Editing a nanobody against YjbR

The target was the YjbR protein from Terriglobus, or possibly one domain of it. The site lay across several strands and their neighboring loops, where hydrophobic side chains sat beside basic ones. The binder was a 125-residue nanobody, numbered here sequentially rather than by an antibody scheme.

Target sequence: MRPKFPVVSDEMRRRSVMLEHEALTWPGTRRGKMFGMVSLYRNDAIFAVLPATRAIENPNSIGLRRQKPLAGSTHKWEFFAVASDKELGAALERLRKAYDAAG

Starting nanobody: QVQLVESGGGSVQAGGSLRLSCVASGDIDSIEIFGWFRQAPGKEREGVAALAIELKLTYYADSVKGRFTVSLDNAKNTVYLQMNSLKPEDTALYYCAAGLGLPDNPLRPSNYDYWGQGTQVTVSA

Modelled complex:
Amino acid sequence: MRPKFPVVSDEMRRRSVMLEHEALTWPGTRRGKMFGMVSLYRNDAIFAVLPATRAIENPNSIGLRRQKPLAGSTHKWEFFAVASDKELGAALERLRKAYDAAG
Amino acid sequence: QVQLVESGGGSVQAGGSLRLSCVASGDIDSIEIFGWFRQAPGKEREGVAALAIELKLTYYADSVKGRFTVSLDNAKNTVYLQMNSLKPEDTALYYCAAGLGLPDNPLRPSNYDYWGQGTQVTVSA
Repeated sequence: MRPKFPVVSDEMRRRSVMLEHEALTWPGTRRGKMFGMVSLYRNDAIFAVLPATRAIENPNSIGLRRQKPLAGSTHKWEFFAVASDKELGAALERLRKAYDAAG
Repeated sequence: QVQLVESGGGSVQAGGSLRLSCVASGDIDSIEIFGWFRQAPGKEREGVAALAIELKLTYYADSVKGRFTVSLDNAKNTVYLQMNSLKPEDTALYYCAAGLGLPDNPLRPSNYDYWGQGTQVTVSA
């Protein structure tokens, strides 16, 4: 049985919208939906997922797609917690790196 | 290059439970998502449940929420569908499916790349 995930707060939804809106200004970025989250694509390559109505296990975490797994790993996702507005700058930097790698 | 083999189907009375299993083999590192689908006689195949493996996200059709649970045993490469409080309308051939991408709609059959043979579930009134 899977553990029940916490509800996504209004503050995290706002942070997700801010991140989404900035990422959508980047060439080739398209928004989708995935499992109640926002998914972000660069030219059909997914590069991020953001909390919306649902989230991954940590409800403040965004997911960042690795286009190439780290050596010796099958993990395709990296996670970064945006627990307050203080993390927004770092979150955008990480999103940009994932976006750059998807191109 | 992925093979899926379902098992665990059978007959049960309404209110009963069954657990379906789906063993995956082959290029399993490429799989992003598992799905369970069902098809009743004379009806279209419909999505029942889905699990995004690394993200640990589950999705359920409204008709099965609260009654069915999808899970994965990574050590056995086996995905399960626990079906509780079964109703006659759950009677169908149940299919396991695997996808190489992460789709917008995880209950759409066209988003899945590999399919099992199906296992029959029959729920009598």

All structures and binding effects here were predicted, so they are plausible estimates and not measurements.

At the start, the nanobody's CDR1 met the target's Arg65 and Lys76, CDR2 lay against Ile56, Trp77 and Phe79, and CDR3 reached Met34 and Tyr41. All three loops touched the target's Phe35. Each candidate was built on the current lead, the best design so far, and compared with it.

The first candidate changed glutamate 32 to aspartate in CDR1 and proline 103 to glutamate in CDR3. Glu32 had formed a salt bridge with the target's Arg65 and rested against Lys76, while Pro103 had only grazed Met34. Our calculations indicated that the pair favored complex formation, and both were kept. Asp32 bridged to both Arg65 and Lys76, whereas Glu103 merely brushed Met34 and Tyr41. The shorter acid may have fitted better between the positive charges, though neither edit was tested alone.

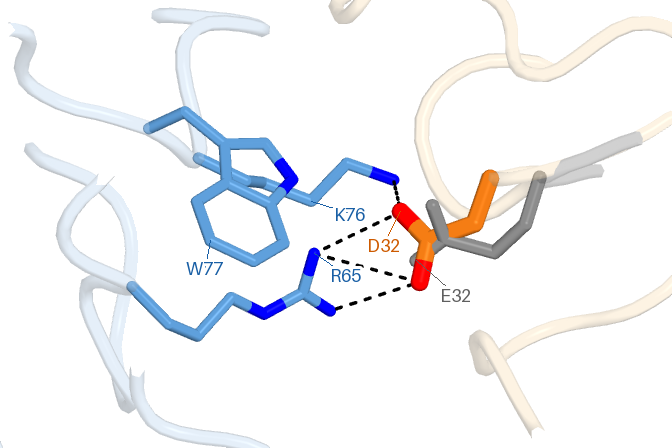
Glutamate 32 to aspartate near the target's Arg65, Lys76 and Trp77, with the old side chain gray, the new one orange and target residues blue. Dashes in these pictures mark polar contacts in a single prediction; the text counts only contacts that most of the models share.

Next came leucine 102 to alanine in CDR3, where the leucine had packed against the target's Met34, Ile46 and Trp77. Predicted binding was impaired, and the edit was dropped. Alanine still touched Met34 and Ile46 but not Trp77, so a methyl group probably left this hydrophobic patch underfilled.

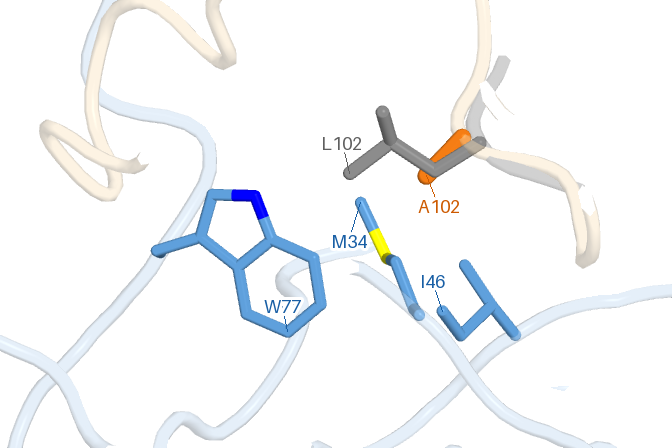
Leucine 102 to alanine beside the target's Met34, Ile46 and Trp77.

In CDR2, leucine 57 to phenylalanine replaced a side chain that lay against the target's Phe5, Phe35 and Ile56. It left the computed hold on the target far looser than the current lead's. No reliable pose emerged, so I can only suggest that the rigid ring was too bulky for the space.

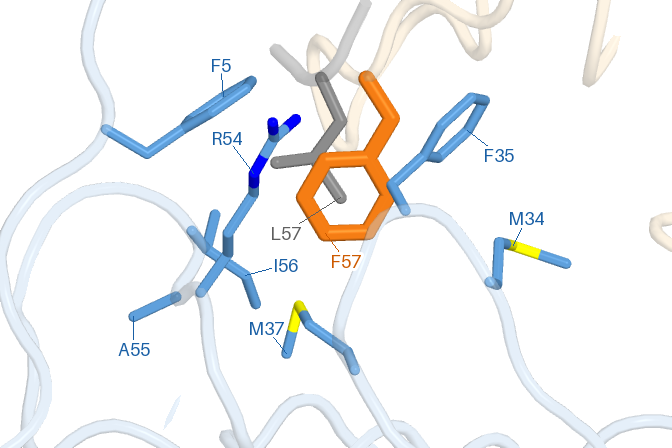
Leucine 57 to phenylalanine among the target's Phe5, Phe35 and Ile56.

Another candidate combined isoleucine 31 to tyrosine in CDR1 with glutamate 54 to valine in CDR2. The backbone of Ile31 had hydrogen-bonded to the target's Lys76. Glu54 had lain along His75, Lys76 and Trp77, bonding to the backbone of the latter two. With these edits in place, predicted binding was much weaker, and the binder could not be placed with confidence. Valine cannot make those side-chain hydrogen bonds, but the large tyrosine might also have been responsible.

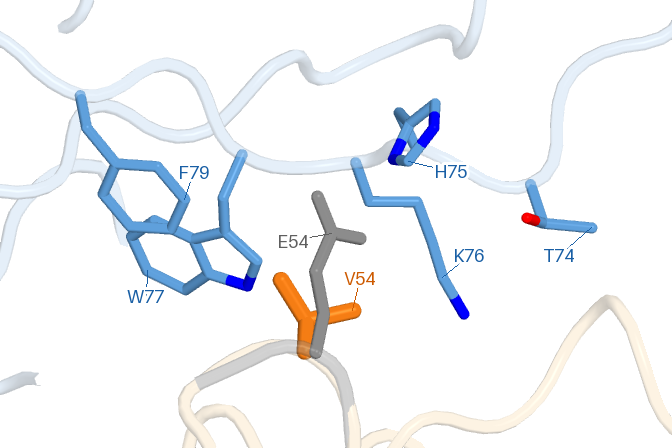
Glutamate 54 to valine, laid onto the earlier pose, by the target's His75, Lys76 and Trp77.

Threonine 58 to leucine in CDR2 was then paired with proline 106 to arginine in CDR3. Thr58 had bonded through its backbone to the target's Arg54, and Pro106 had sat against Phe35. For predicted binding, the combination was detrimental. Arg106 hydrogen-bonded to the target's Tyr41 and Lys33 backbone, but Leu58 made no lasting contact. The pose shifted, taking the binder's Ile33 and Ala52 off Phe35 and its Leu55 off Phe79. That lost packing probably outweighed the new bonds, whichever edit caused it.

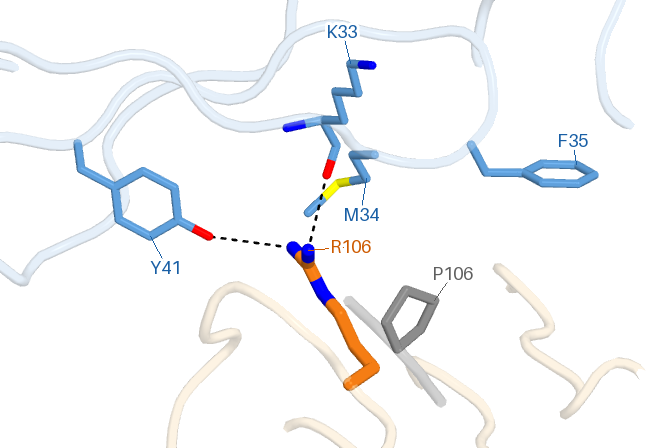
Proline 106 to arginine near the target's Lys33, Phe35 and Tyr41.

Proline 106 to glutamate, made alone, replaced the same ring against the target's Phe35. In the prediction it greatly strengthened the interface, and this candidate became the current lead. Glu106 packed against Met34 and Phe35 and hydrogen-bonded to the Phe35 backbone, while the binder's Asn105 gained a backbone-to-backbone bond with the target's Lys33. Glutamate apparently kept the packing while adding a hydrogen-bond acceptor, and removing proline may have let the loop settle against the strand.

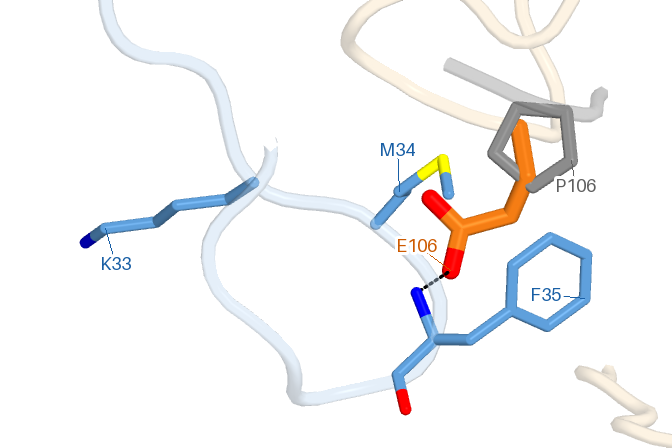
Proline 106 to glutamate beside the target's Lys33, Met34 and Phe35.

The next candidate carried serine 30 to glycine in CDR1 and leucine 55 to arginine in CDR2. Ser30 had only skimmed the target's Lys76, whereas Leu55 had nestled among Val49, Ile56, Trp77 and Phe79. The calculations indicated that the pair strongly disfavored complex formation, and they gave no trustworthy pose. Burying a charge in that hydrophobic cluster was the likelier problem, although glycine could also have loosened CDR1.

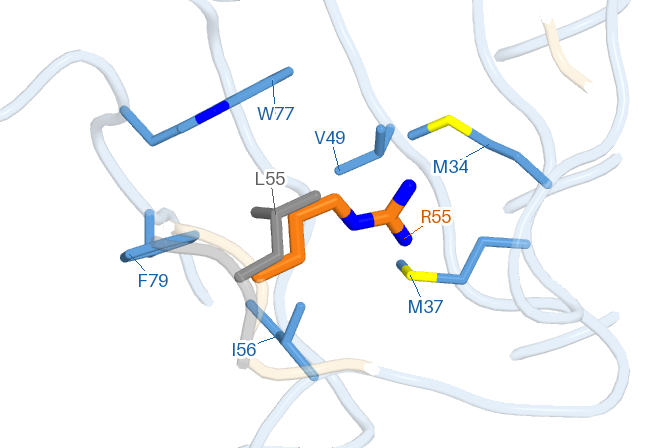
Leucine 55 to arginine, laid onto the earlier pose, among the target's Val49, Ile56, Trp77 and Phe79.

Alanine 50 to isoleucine enlarged a CDR2 residue that touched the target's Phe35. In terms of predicted binding, this variant was impaired. Isoleucine still touched Phe35, so the contacts did not explain the loss, though crowding was a possibility.

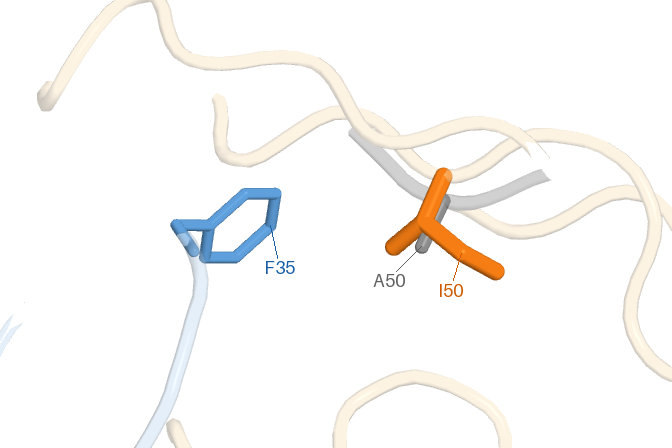
Alanine 50 to isoleucine against the target's Phe35.

Leucine 102 to glycine removed the side chain lying on the target's Met34, Ile46 and Trp77, at a position whose backbone now bonded to Tyr41. The modelled grip was looser than the current lead's. Only the backbone bond survived there, and the binder's Glu103 picked up contacts with the target's Lys33 and Tyr41 as Asp104 lost them. As with alanine, the missing hydrophobic bulk was the probable cost.

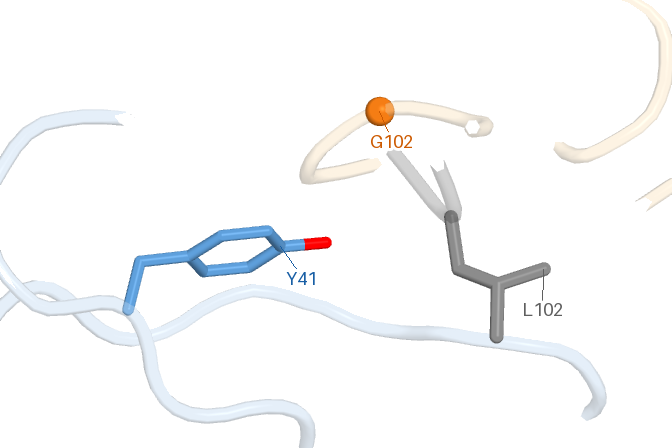
Leucine 102 to glycine near the target's Tyr41, with the old binder laid onto the new pose.

Aspartate 29 to threonine altered a CDR1 residue that held the target's Lys76 through its backbone. With threonine in place, expected binding was about the same, and the current lead stood. The bond persisted, presumably because it needed no particular side chain.

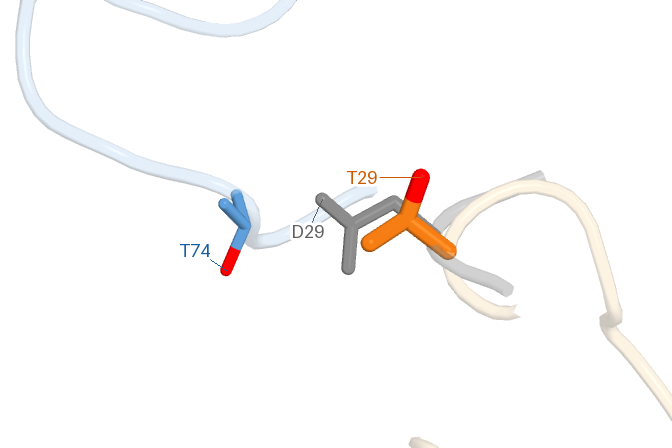
Aspartate 29 to threonine near the target's Thr74.

Leucine 55 to histidine revisited the residue enclosed by the target's Val49, Ile56, Trp77 and Phe79. For predicted binding it was severely detrimental, and no convincing pose was found. This edit stood alone, and together with the arginine result it suggested that the cluster accommodated polar side chains poorly.

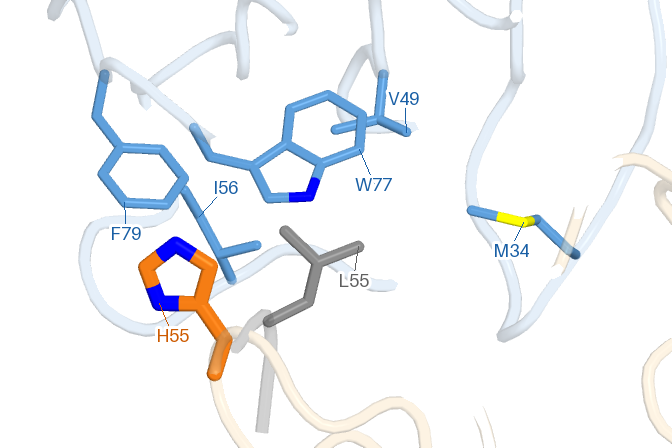
Leucine 55 to histidine, laid onto the earlier pose, among the target's Val49, Ile56, Trp77 and Phe79.

Back in CDR1, isoleucine 31 to valine accompanied aspartate 32 to serine. Ile31 had made its backbone bond to the target's Lys76, and Asp32 its salt bridges to Arg65 and Lys76. The modelled interface was greatly weakened. Val31 kept the backbone bond, but Ser32 hardly reached either basic residue. In CDR3, Asp104 and Asn105 lost their bonds to the target's Lys33, although Asp104 gained a salt bridge with Arg30. Losing the charge at 32 seemed the main cause, but valine could not be excluded.

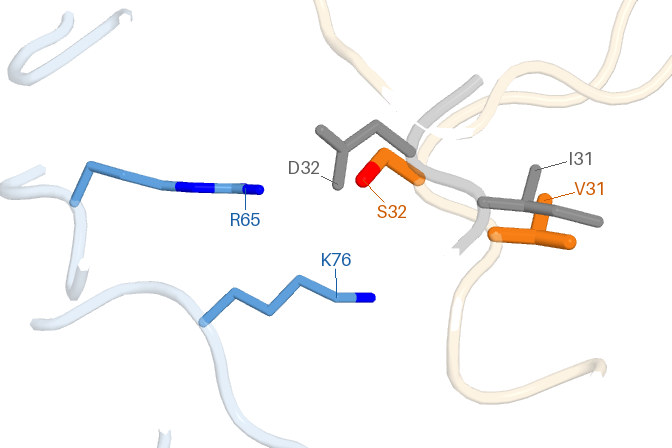
Aspartate 32 to serine and isoleucine 31 to valine by the target's Arg65 and Lys76.

Leucine 57 to isoleucine reshaped a side chain that, in the current lead, rested on the target's Phe35. Our calculations found it neutral toward complex formation, and it was not kept. Isoleucine touched Met37 and Arg54 as well as Phe35, without evident benefit. The space seemed to accept an aliphatic residue of this size more readily than the earlier aromatic ring.

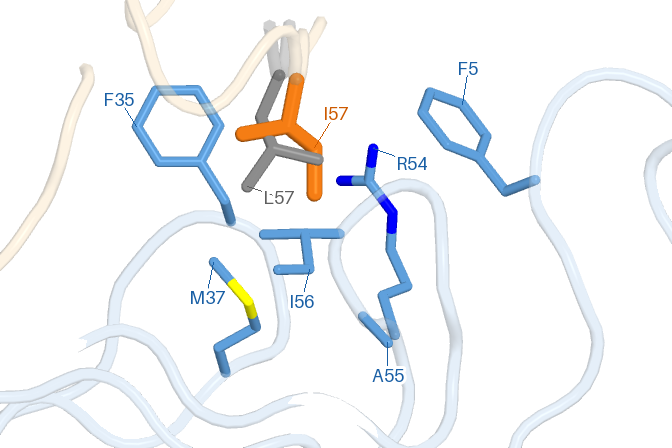
Leucine 57 to isoleucine beside the target's Phe35, Met37 and Arg54.

Aspartate 29 to glutamine returned to the residue whose backbone bonded to the target's Lys76. Predicted binding was essentially unchanged, so aspartate stayed. Glutamine preserved the bond and added packing on Thr74, which apparently counted for little.

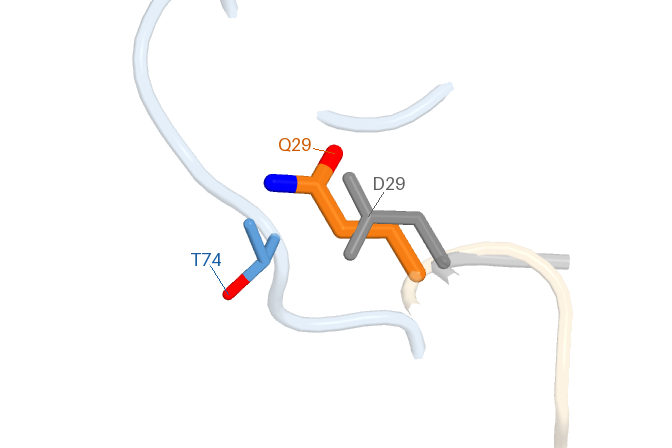
Aspartate 29 to glutamine near the target's Thr74.

Tyrosine 59 to glutamine replaced a CDR2 ring that lay against the target's Phe35. It left the predicted hold tighter, and this candidate became the current lead. Glutamine also packed on Phe35, and the contacts offered no clear reason for the gain.

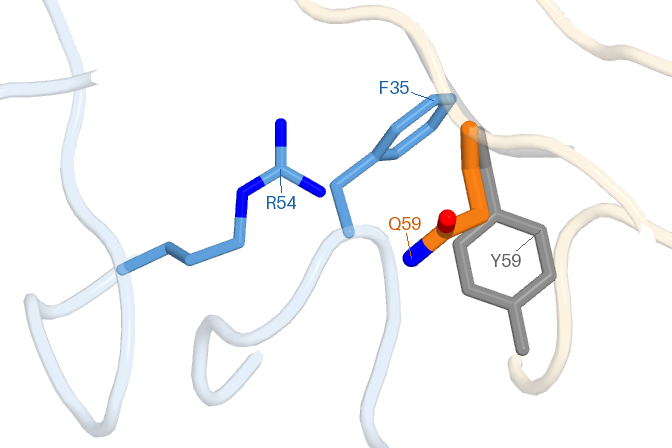
Tyrosine 59 to glutamine near the target's Phe35 and Arg54.

Aspartate 29 to alanine was then combined with aspartate 104 to glutamine in CDR3. Asp29 had made its backbone bond to the target's Lys76. Asp104 had touched the target's Gly32, bonded to the Lys33 backbone, and used its own backbone to bond to Tyr41. With both edits in place, computed binding was about the same, and neither was kept. Of these contacts only the Lys33 bond disappeared, suggesting that neither acid was essential.

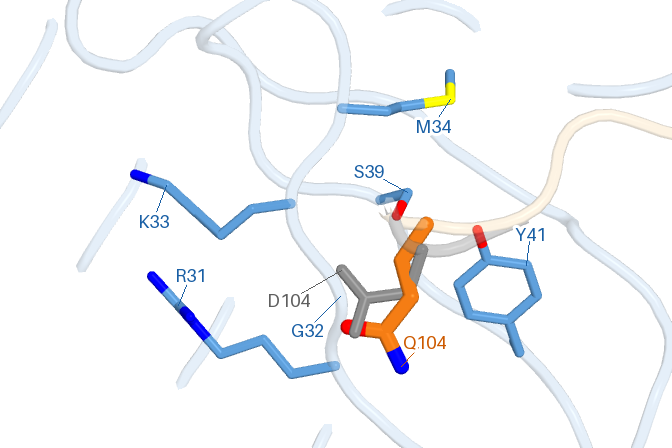
Aspartate 104 to glutamine beside the target's Gly32, Lys33 and Tyr41.

The best design overall therefore carried glutamate 32 to aspartate, tyrosine 59 to glutamine, proline 103 to glutamate and proline 106 to glutamate. It was predicted to bind far better than the starting nanobody, with a confidently modelled interface.

Final nanobody: QVQLVESGGGSVQAGGSLRLSCVASGDIDSIDIFGWFRQAPGKEREGVAALAIELKLTQYADSVKGRFTVSLDNAKNTVYLQMNSLKPEDTALYYCAAGLGLEDNELRPSNYDYWGQGTQVTVSA

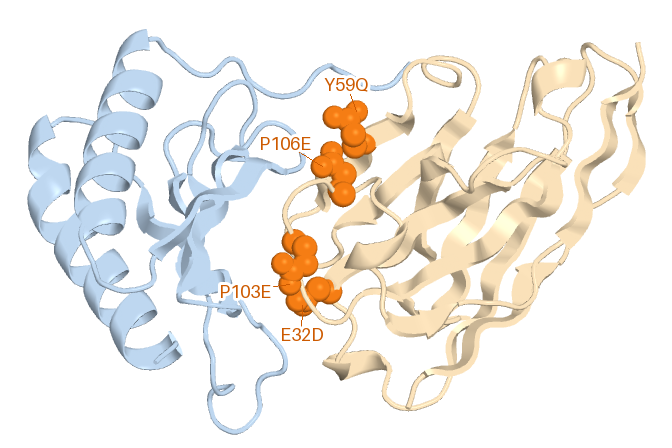
The final complex, with the target pale blue, the binder pale orange and side chains that differ from the start as orange spheres.

For this target, the predictions favored hydrophobic packing flanked by well-placed acids. The binder's Leu55 suited the target's Ile56, Trp77 and Phe79, and its Leu102 suited Met34 and Trp77. Around the target's Phe35, the preferred binder residues were alanine at 50, leucine or isoleucine at 57, glutamine at 59 and, most clearly, glutamate at 106, which also bonded to the target backbone. Aspartate at 32, facing the target's Arg65 and Lys76, and glutamate at 54, along its His75 to Trp77, looked worth keeping, though both were only edited alongside other positions. Binder position 29 was permissive, and 104 appeared to tolerate glutamine. The predictions argued against polar or charged residues at 55, small ones at 102, added bulk at 50 or 57 and, less certainly, losing the acid at 32 or 54.